# Reshaping a minibinder against an EthD domain

The surface covered by the binder lay on a bacterial EthD domain-containing protein, where helices, strands and a loop came together. It was largely nonpolar, with an arginine and an aspartate on its helical portion.

Target sequence: MYRLSVLYPPPADPDHFRTYYVENHLPLAAKLPGLRTMRYAFDVAAVDGTSPYFAIWEGEFDSAAAMAEAMSSPQGRAVADDVPNYATGGAHVVHYAPVEPAH

The starting minibinder, 94 residues long: LLGHYYLIKMMIPQELMKKLGDAFNRIDSLFEEIEDMLKNGGDFDEILEKVDEAIKIAKENIPEGGEFFEMLYRFFLALKEEVKERKREKLRSQ

Modelled complex:
Amino acid sequence: MYRLSVLYPPPADPDHFRTYYVENHLPLAAKLPGLRTMRYAFDVAAVDGTSPYFAIWEGEFDSAAAMAEAMSSPQGRAVADDVPNYATGGAHVVHYAPVEPAH
Amino acid sequence: LLGHYYLIKMMIPQELMKKLGDAFNRIDSLFEEIEDMLKNGGDFDEILEKVDEAIKIAKENIPEGGEFFEMLYRFFLALKEEVKERKREKLRSQ
Repeated sequence: MYRLSVLYPPPADPDHFRTYYVENHLPLAAKLPGLRTMRYAFDVAAVDGTSPYFAIWEGEFDSAAAMAEAMSSPQGRAVADDVPNYATGGAHVVHYAPVEPAH
Repeated sequence: LLGHYYLIKMMIPQELMKKLGDAFNRIDSLFEEIEDMLKNGGDFDEILEKVDEAIKIAKENIPEGGEFFEMLYRFFLALKEEVKERKREKLRSQ
């Protein structure tokens, strides 16, 4: 299992982000080949003060190779090209293989 | 490797894309041409010329583009090495 996580800093227009993301971006992300599951959240809270992130998205793939193929596909290009339409602060993007602790 | 370009592209703040729009748009256009040529069996020397142009633009804009243009610079350096390796393999098979 391999995870792609996208953490969005606060955008200039949060109301536009919320509406556009759910109505336009998430349907594009759902089309990524090999994407097994995805989750997202708004209203991200910091332990103290203001959160550095406005929104978080997480997707799971079978492997690093599967994620790479998804991102180089036409659907992956469409996802990347769409981000500036709502995420004016850009995004932090990380990917990793989660490890289950032995106990 | 090619998918990593789109991951980097997603990270770039809109203000930076606007500020360095000509530089970024040229890099994006070059990447699309490189990607198409690699997929369709284009001439490796022409591909390397486009990669070198992208490297130059990314490097020149690091002072204003910061970590994002550093990431683009490193990406195209890695891509250059991959293309050079593919070219060497082709020449060896001829």

Each round made one or two swaps in the working design, the best binder up to that point. All structures and effects on binding were computed rather than measured, with each verdict reflecting how a prediction rated the interface.

## Round 1: G3M and Y6D

With G3M and Y6D, predicted binding diminished. In the binder's first helix, Gly3 had grazed the target, while Tyr6 had rested on target Met71, Arg77 and Ala80. The variant could not be placed reliably, so crowding at position 3 and loss of the ring both remained possible causes.

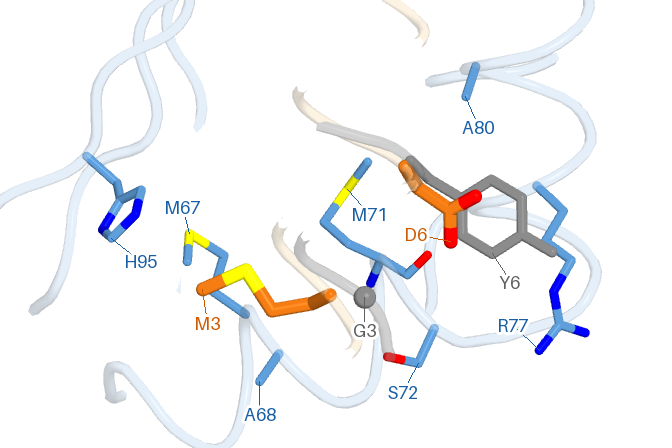
Y6D and G3M, with old side chains gray, new ones orange and target residues blue, including Ala68, Met71 and Arg77. Only one of the repeated predictions is pictured each time, with dashes for its possible hydrogen bonds; the description keeps to bonds found in a majority of the models.

## Round 2: Y6H and L7I

The modelled interface for Y6H with L7I was likely worse than the working design's. Binder Leu7 had nestled against target Leu4, Met71 and Val93. No dependable pose emerged; isoleucine's earlier branching may have fitted that patch poorly, but the smaller ring at position 6 could equally have been responsible.

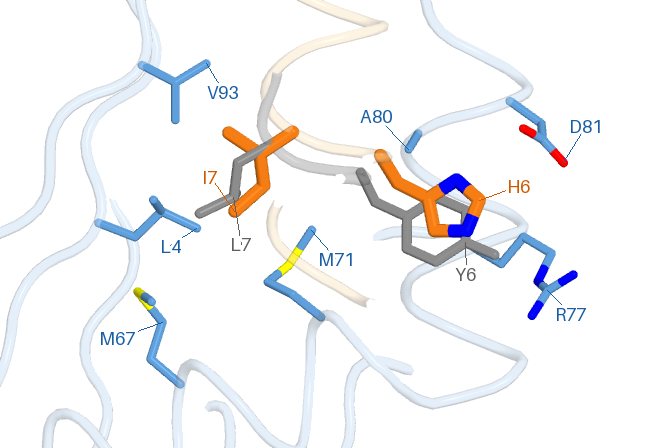
L7I and Y6H with target Leu4, Met71, Arg77 and Val93.

## Round 3: M11Q

M11Q appeared beneficial to predicted binding and was kept. Binder Met11 had lain against target Ala91 and Val93. Gln11 retained both, added target His92, and formed a hydrogen bond to the Val93 backbone and a backbone-to-backbone bond with Ala91. Binder Leu7 also reached target Met67. The amide probably helped by satisfying an exposed backbone group, something methionine does poorly.

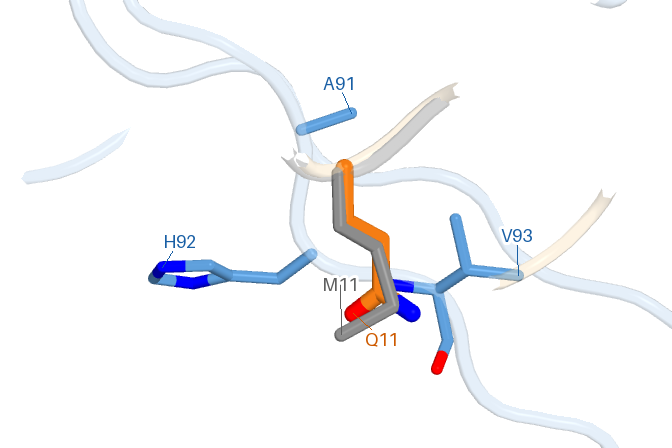
M11Q with target Ala91, His92 and Val93.

## Round 4: H4N

Judged against the working design, the H4N variant's predicted hold was neither firmer nor looser. Binder His4 had only brushed target Met67 and His95. The smaller asparagine made no lasting contact, and binder Leu7 slipped off Met67, apparently at little cost. His4 stayed.

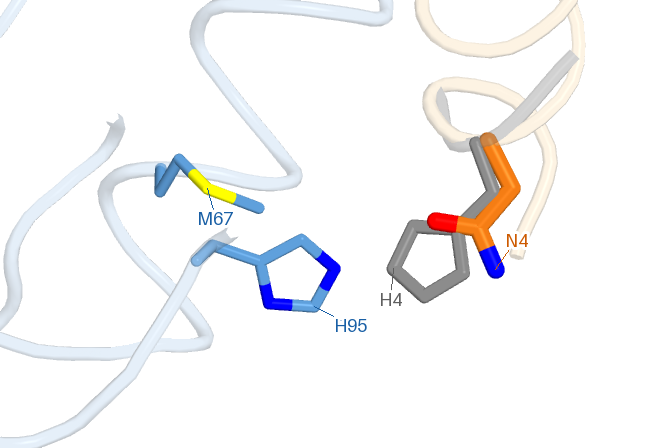
H4N with target Met67 and His95.

## Round 5: M10R and K39Y

In the M10R and K39Y mutant, computed binding fell sharply, and no reliable pose remained. Binder Met10 had sat among target Val6, Ala80, Val83 and Val93, a nonpolar pocket where burying a charge would probably be costly. The accompanying swap, which removed binder Lys39 from near the similarly charged target Arg77, prevented a clean attribution.

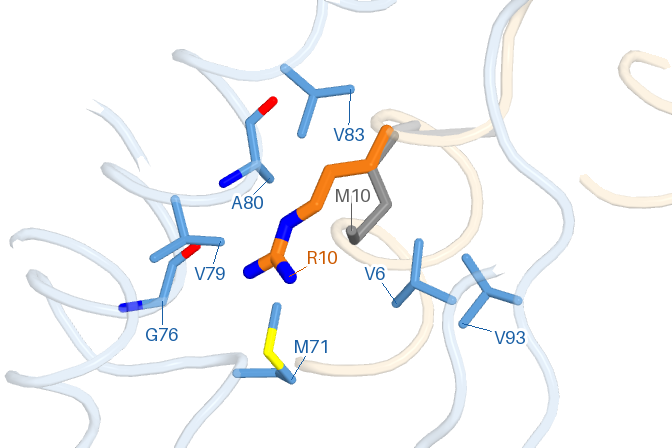
M10R laid onto the earlier design's pose, with target Val6, Ala80, Val83 and Val93.

## Round 6: L2N

The predicted interface for L2N was likely equal to the working design's, and the swap was dropped. Leucine and asparagine alike only skimmed target Ser72. Binder Gln11 lost its packing and backbone bond with target Ala91, and binder Pro13 left target Gly89, suggesting some tolerance along this loop.

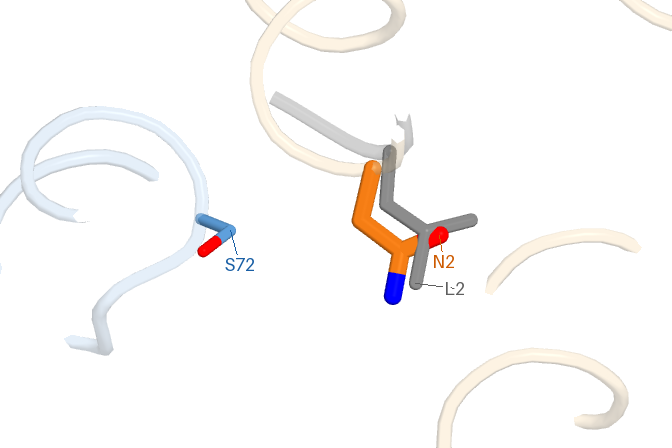
L2N with target Ser72.

## Round 7: E15A and K18E

E15A with K18E appeared inconsequential for modelled binding, and neither was kept. In the binder's second helix, Glu15 had scarcely reached target Thr88, and Lys18 had no regular partner. Their replacements did not engage the target either.

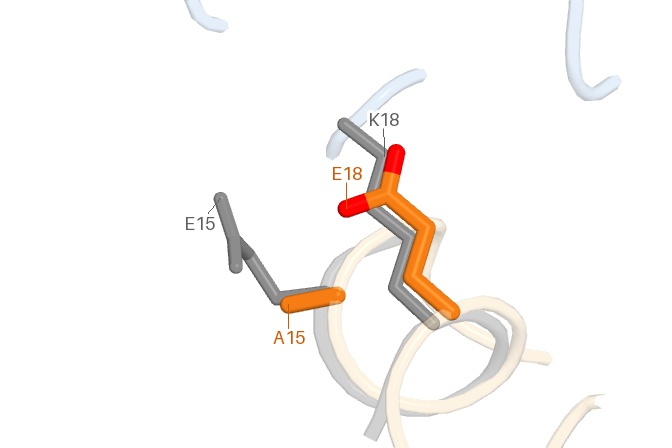
E15A and K18E, with no target residue close enough to draw.

## Round 8: Q11Y and I12T

Against the working design, Q11Y with I12T had a far looser predicted hold. Binder Gln11 had bonded to the target backbone, while Ile12, in the following loop, had lightly touched target Gly90. The variant found no convincing placement. Trading the amide for a bulky ring was a plausible cause, though the loop swap may have contributed.

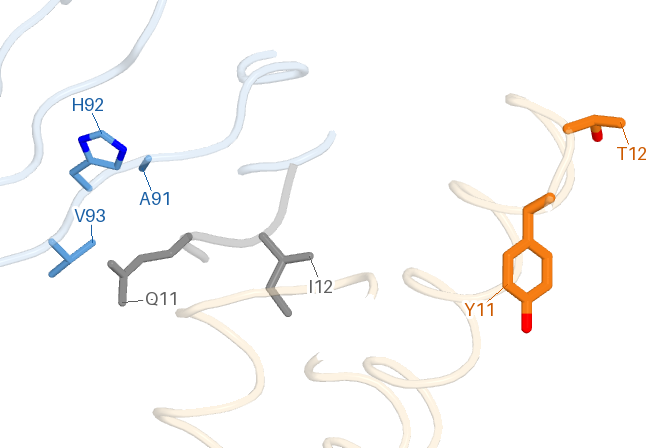
Q11Y and I12T laid onto the earlier design's pose, with target Ala91, His92 and Val93.

## Round 9: K84E

With K84E, predicted binding was preserved. Neither lysine nor glutamate at this site in the binder's fourth helix made sustained contact with the target, which probably explained why reversing the charge mattered so little. Lys84 stayed.

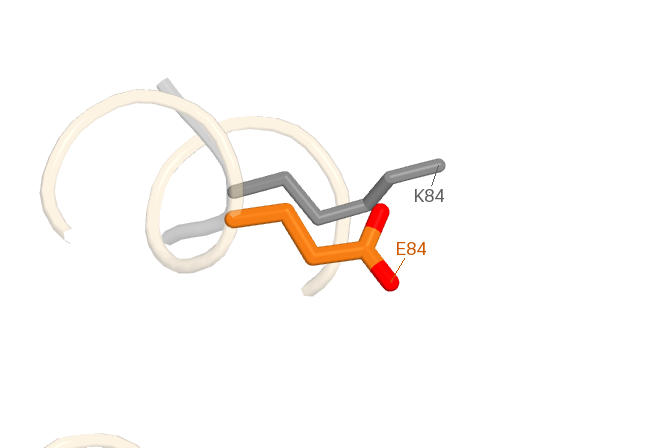
K84E, with no target residue near enough to show.

## Round 10: M10S

The computed interface for M10S was likely far worse than the working design's, with no trustworthy pose. This time binder Met10 had been changed alone. Short, polar serine presumably could not fill the space among target Val6, Ala80, Val83 and Val93, pointing to methionine as a hydrophobic anchor.

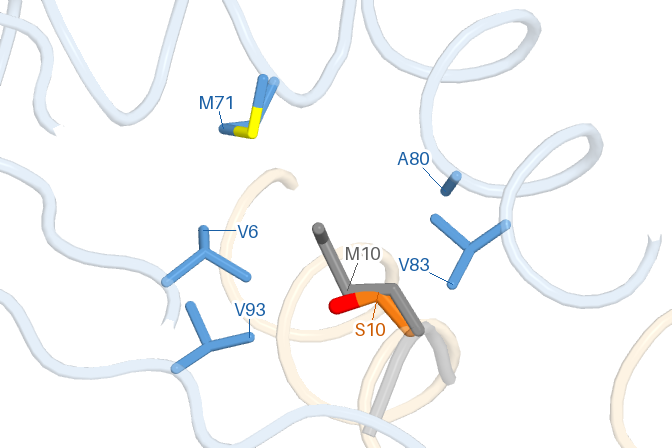
M10S with target Val6, Ala80, Val83 and Val93.

## Round 11: H4Y and Q14R

H4Y with Q14R appeared to benefit predicted binding, and both were carried forward. Where binder His4 had made glancing contact, Tyr4 settled against target Met67, Ala68 and His95. Binder Arg14 kept glutamine's hydrogen bond to the target Pro84 backbone, along with its packing and backbone bond at target Thr88. The larger ring offered the more visible explanation, but neither swap was tested alone.

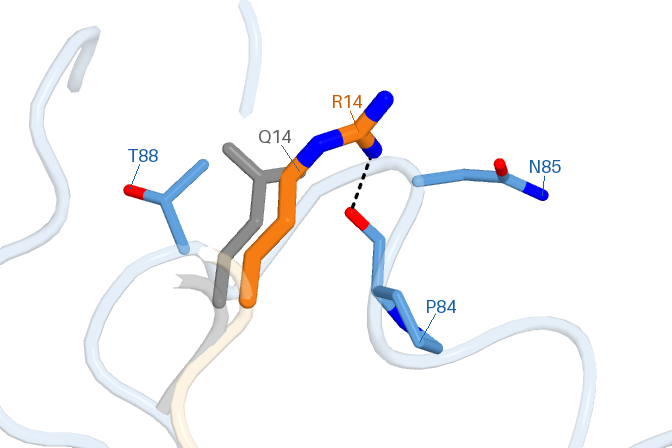
Q14R with target Pro84, Asn85 and Thr88.

## Round 12: E32M

Compared with the working design, the E32M variant's modelled hold was no firmer and no looser. In the binder's second helix, Glu32 had just reached target Arg77, whereas Met32 leaned against it. The closer contact brought no evident advantage, and the swap was set aside.

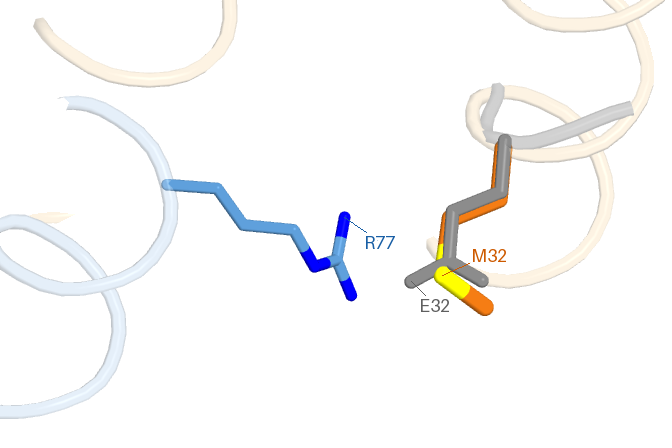
E32M with target Arg77.

## Round 13: Q11M and E35W

With Q11M and E35W, predicted binding was greatly diminished. Binder Met11 covered target Ala91, His92 and Val93 but lacked glutamine's hydrogen bonds. Binder Trp35 lay against target Ser72, giving up glutamate's salt bridge to target Arg77. Both swaps exchanged polar interactions for packing, and either could have caused the drop.

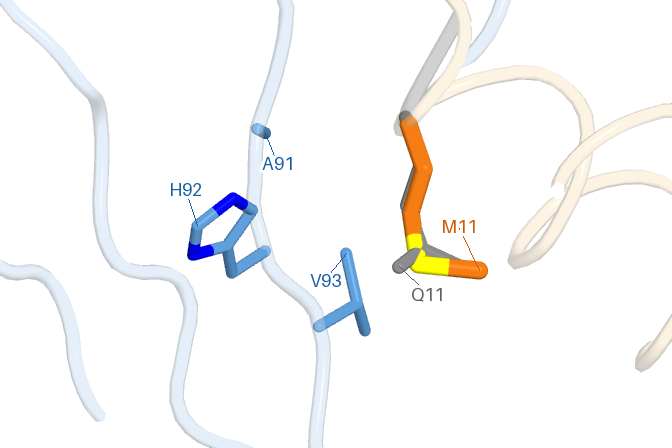
Q11M with target Ala91, His92 and Val93.

## Round 14: Y6Q

The modelled interface for Y6Q was likely better than the working design's, and the swap was adopted. Binder Gln6 still rested on target Met71, Arg77 and Ala80, without tyrosine's contact with target Ser72 or its hydrogen bond to Arg77.

Binder Lys9 and Arg14 gained packing on target Ala80 and Pro84, respectively. However, binder Gln11 lost its backbone bond to target Ala91, and binder Asp28 approached the similarly charged target Asp81. The slimmer side chain may have let the helix settle differently, but these mixed changes did not clearly explain the gain.

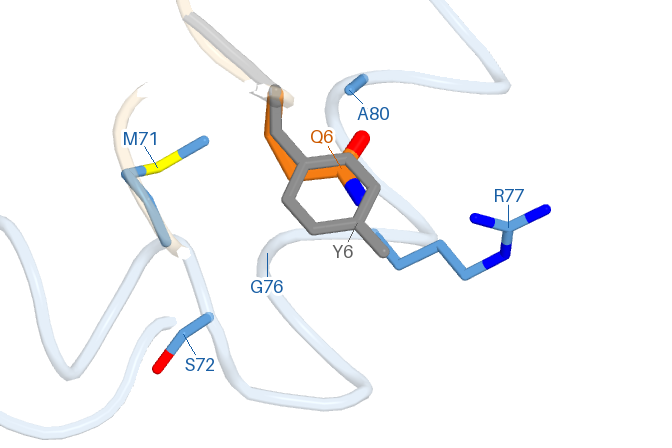
Y6Q with target Met71, Ser72, Arg77 and Ala80.

## Round 15: G3W and Q11F

G3W with Q11F appeared highly detrimental to computed binding. Binder Trp3 reached target Met67, Ala68 and His95, while binder Phe11 added target His92 but lost the hydrogen bond to target Val93. Meanwhile, binder Gln6 left target Ala80, and binder Leu7 left target Leu4 and Met67. The added bulk may have levered the helix out of place.

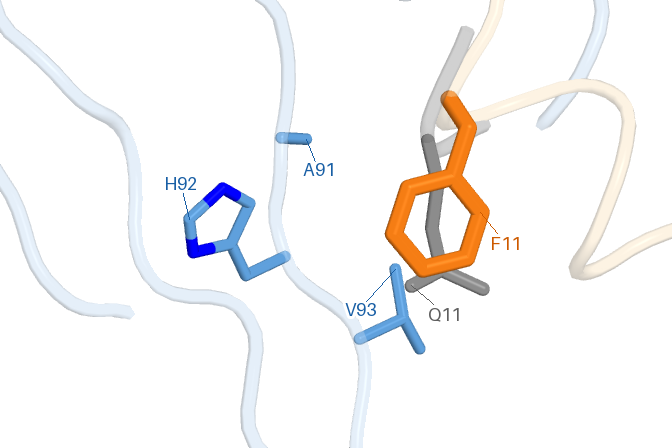
Q11F with target Ala91, His92 and Val93.

## Round 16: Q11M and I12M

Judged against the working design, Q11M with I12M had a looser predicted hold. Binder Met11 kept only packing on target Val93, and Met12 lost isoleucine's faint touch on target Gly90. Although binder Lys9 gained packing on target Asp81, binder Pro13, Arg14 and Met17 lost interactions with target Gly89, Thr88 and Pro84, respectively, suggesting that the disturbance had spread along the chain.

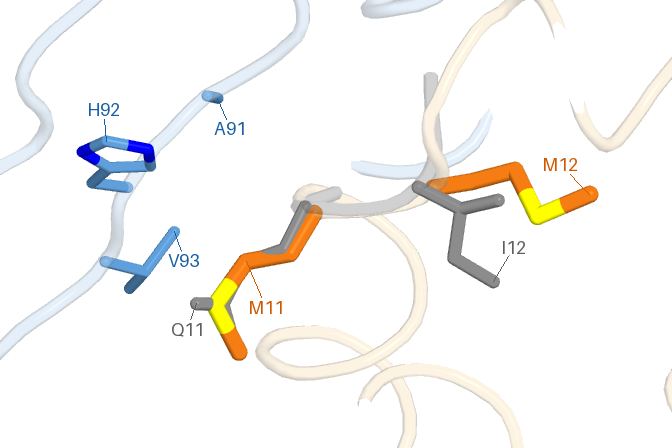
Q11M and I12M with target Ala91, His92 and Val93.

## Round 17: E32M and E35Q

With E32M and E35Q, predicted binding was enhanced, and both were kept. By then binder Glu32 had formed a salt bridge with target Arg77; Met32 gave that up but retained the packing. Binder position 35 grazed target Ser72 before and after, while binder Lys39 lost its hydrogen bond to that serine's backbone.

These contacts did not explain the improvement. E32M alone had been neutral, but in an earlier design, so E35Q could not take sole credit.

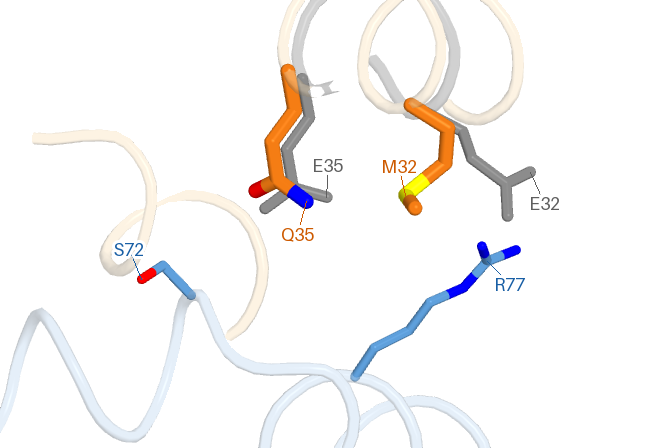
E32M and E35Q with target Ser72 and Arg77.

## Round 18: Q6V and I12T

The predicted interface for Q6V with I12T was likely far worse than the working design's, and the pose became uncertain. Valine, short and less suited to helices, may have failed to reach target Met71, Arg77 and Ala80 as binder Gln6 had. Yet I12T had also featured in the steep loss of round 8, leaving both swaps suspect.

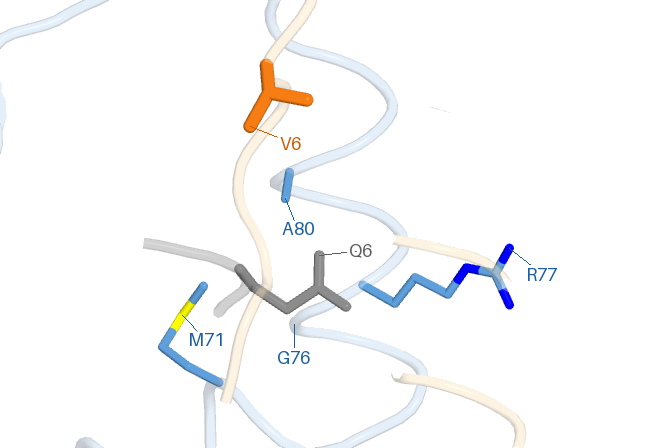
Q6V laid onto the earlier design's pose, with target Met71, Arg77 and Ala80.

## Round 19: Q11I

Q11I appeared strongly detrimental to predicted binding. Binder Ile11 still touched target Val93 but lost the hydrogen bond to its backbone and the contact with target Ala91. Binder Leu7 came away from target Met67 and Val93, and binder Pro13 from target Gly89. This single swap suggested that glutamine's reach and polar tip helped seat its neighbours too.

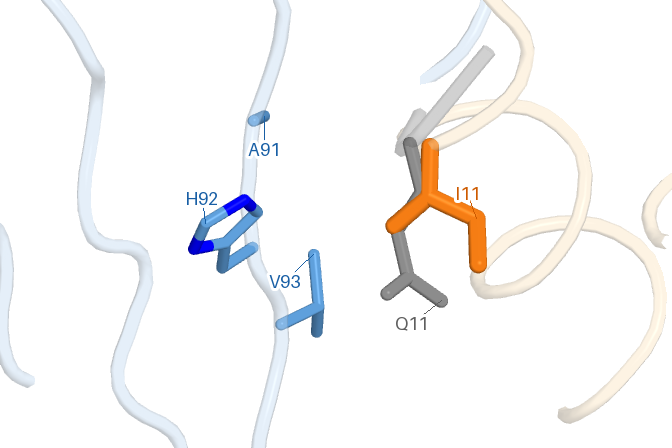
Q11I with target Ala91, His92 and Val93.

## H4Y, Y6Q, M11Q, Q14R, E32M and E35Q together

The best design came from round 17 and carried these six swaps. Its interface was confidently modelled, and its predicted binding was far better than at the start.

Final sequence: LLGYYQLIKMQIPRELMKKLGDAFNRIDSLFMEIQDMLKNGGDFDEILEKVDEAIKIAKENIPEGGEFFEMLYRFFLALKEEVKERKREKLRSQ

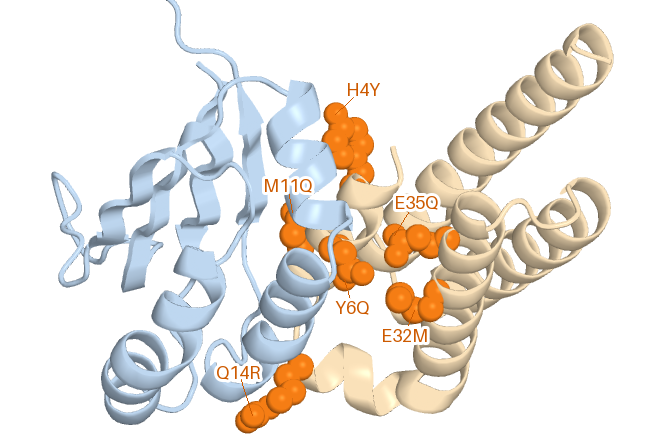
The final complex, with the target pale blue, the binder pale orange and side chains that differ from the start as orange spheres.

The predictions favored a first helix with a nonpolar centre: binder Leu7 against target Leu4, Met67, Met71 and Val93, and binder Met10 among target Val6, Ala80, Val83 and Val93. Beside these, single swaps supported glutamine at binder position 11, bonding to the target Val93 backbone, and at position 6, lying across target Met71, Arg77 and Ala80.

Around that centre, the favored binder had aromatic Tyr4 on target Met67 and His95, Arg14 bonded to the target backbone at Pro84 and Thr88, and uncharged residues at 32 and 35, though these gains came only in pairs. Binder Lys9 and Asp28 supplied opposite charges for target Asp81 and Arg77, respectively.

The predictions disfavored serine at binder position 10 and nonpolar replacements for Gln11. Paired swaps also cautioned against arginine at 10, aromatic rings at 11, bulk at 3, replacing Ile12, and aspartate, histidine or valine at 6. Above all, they favored keeping the target's nonpolar pocket filled while giving the neighbouring backbone a hydrogen-bonding partner.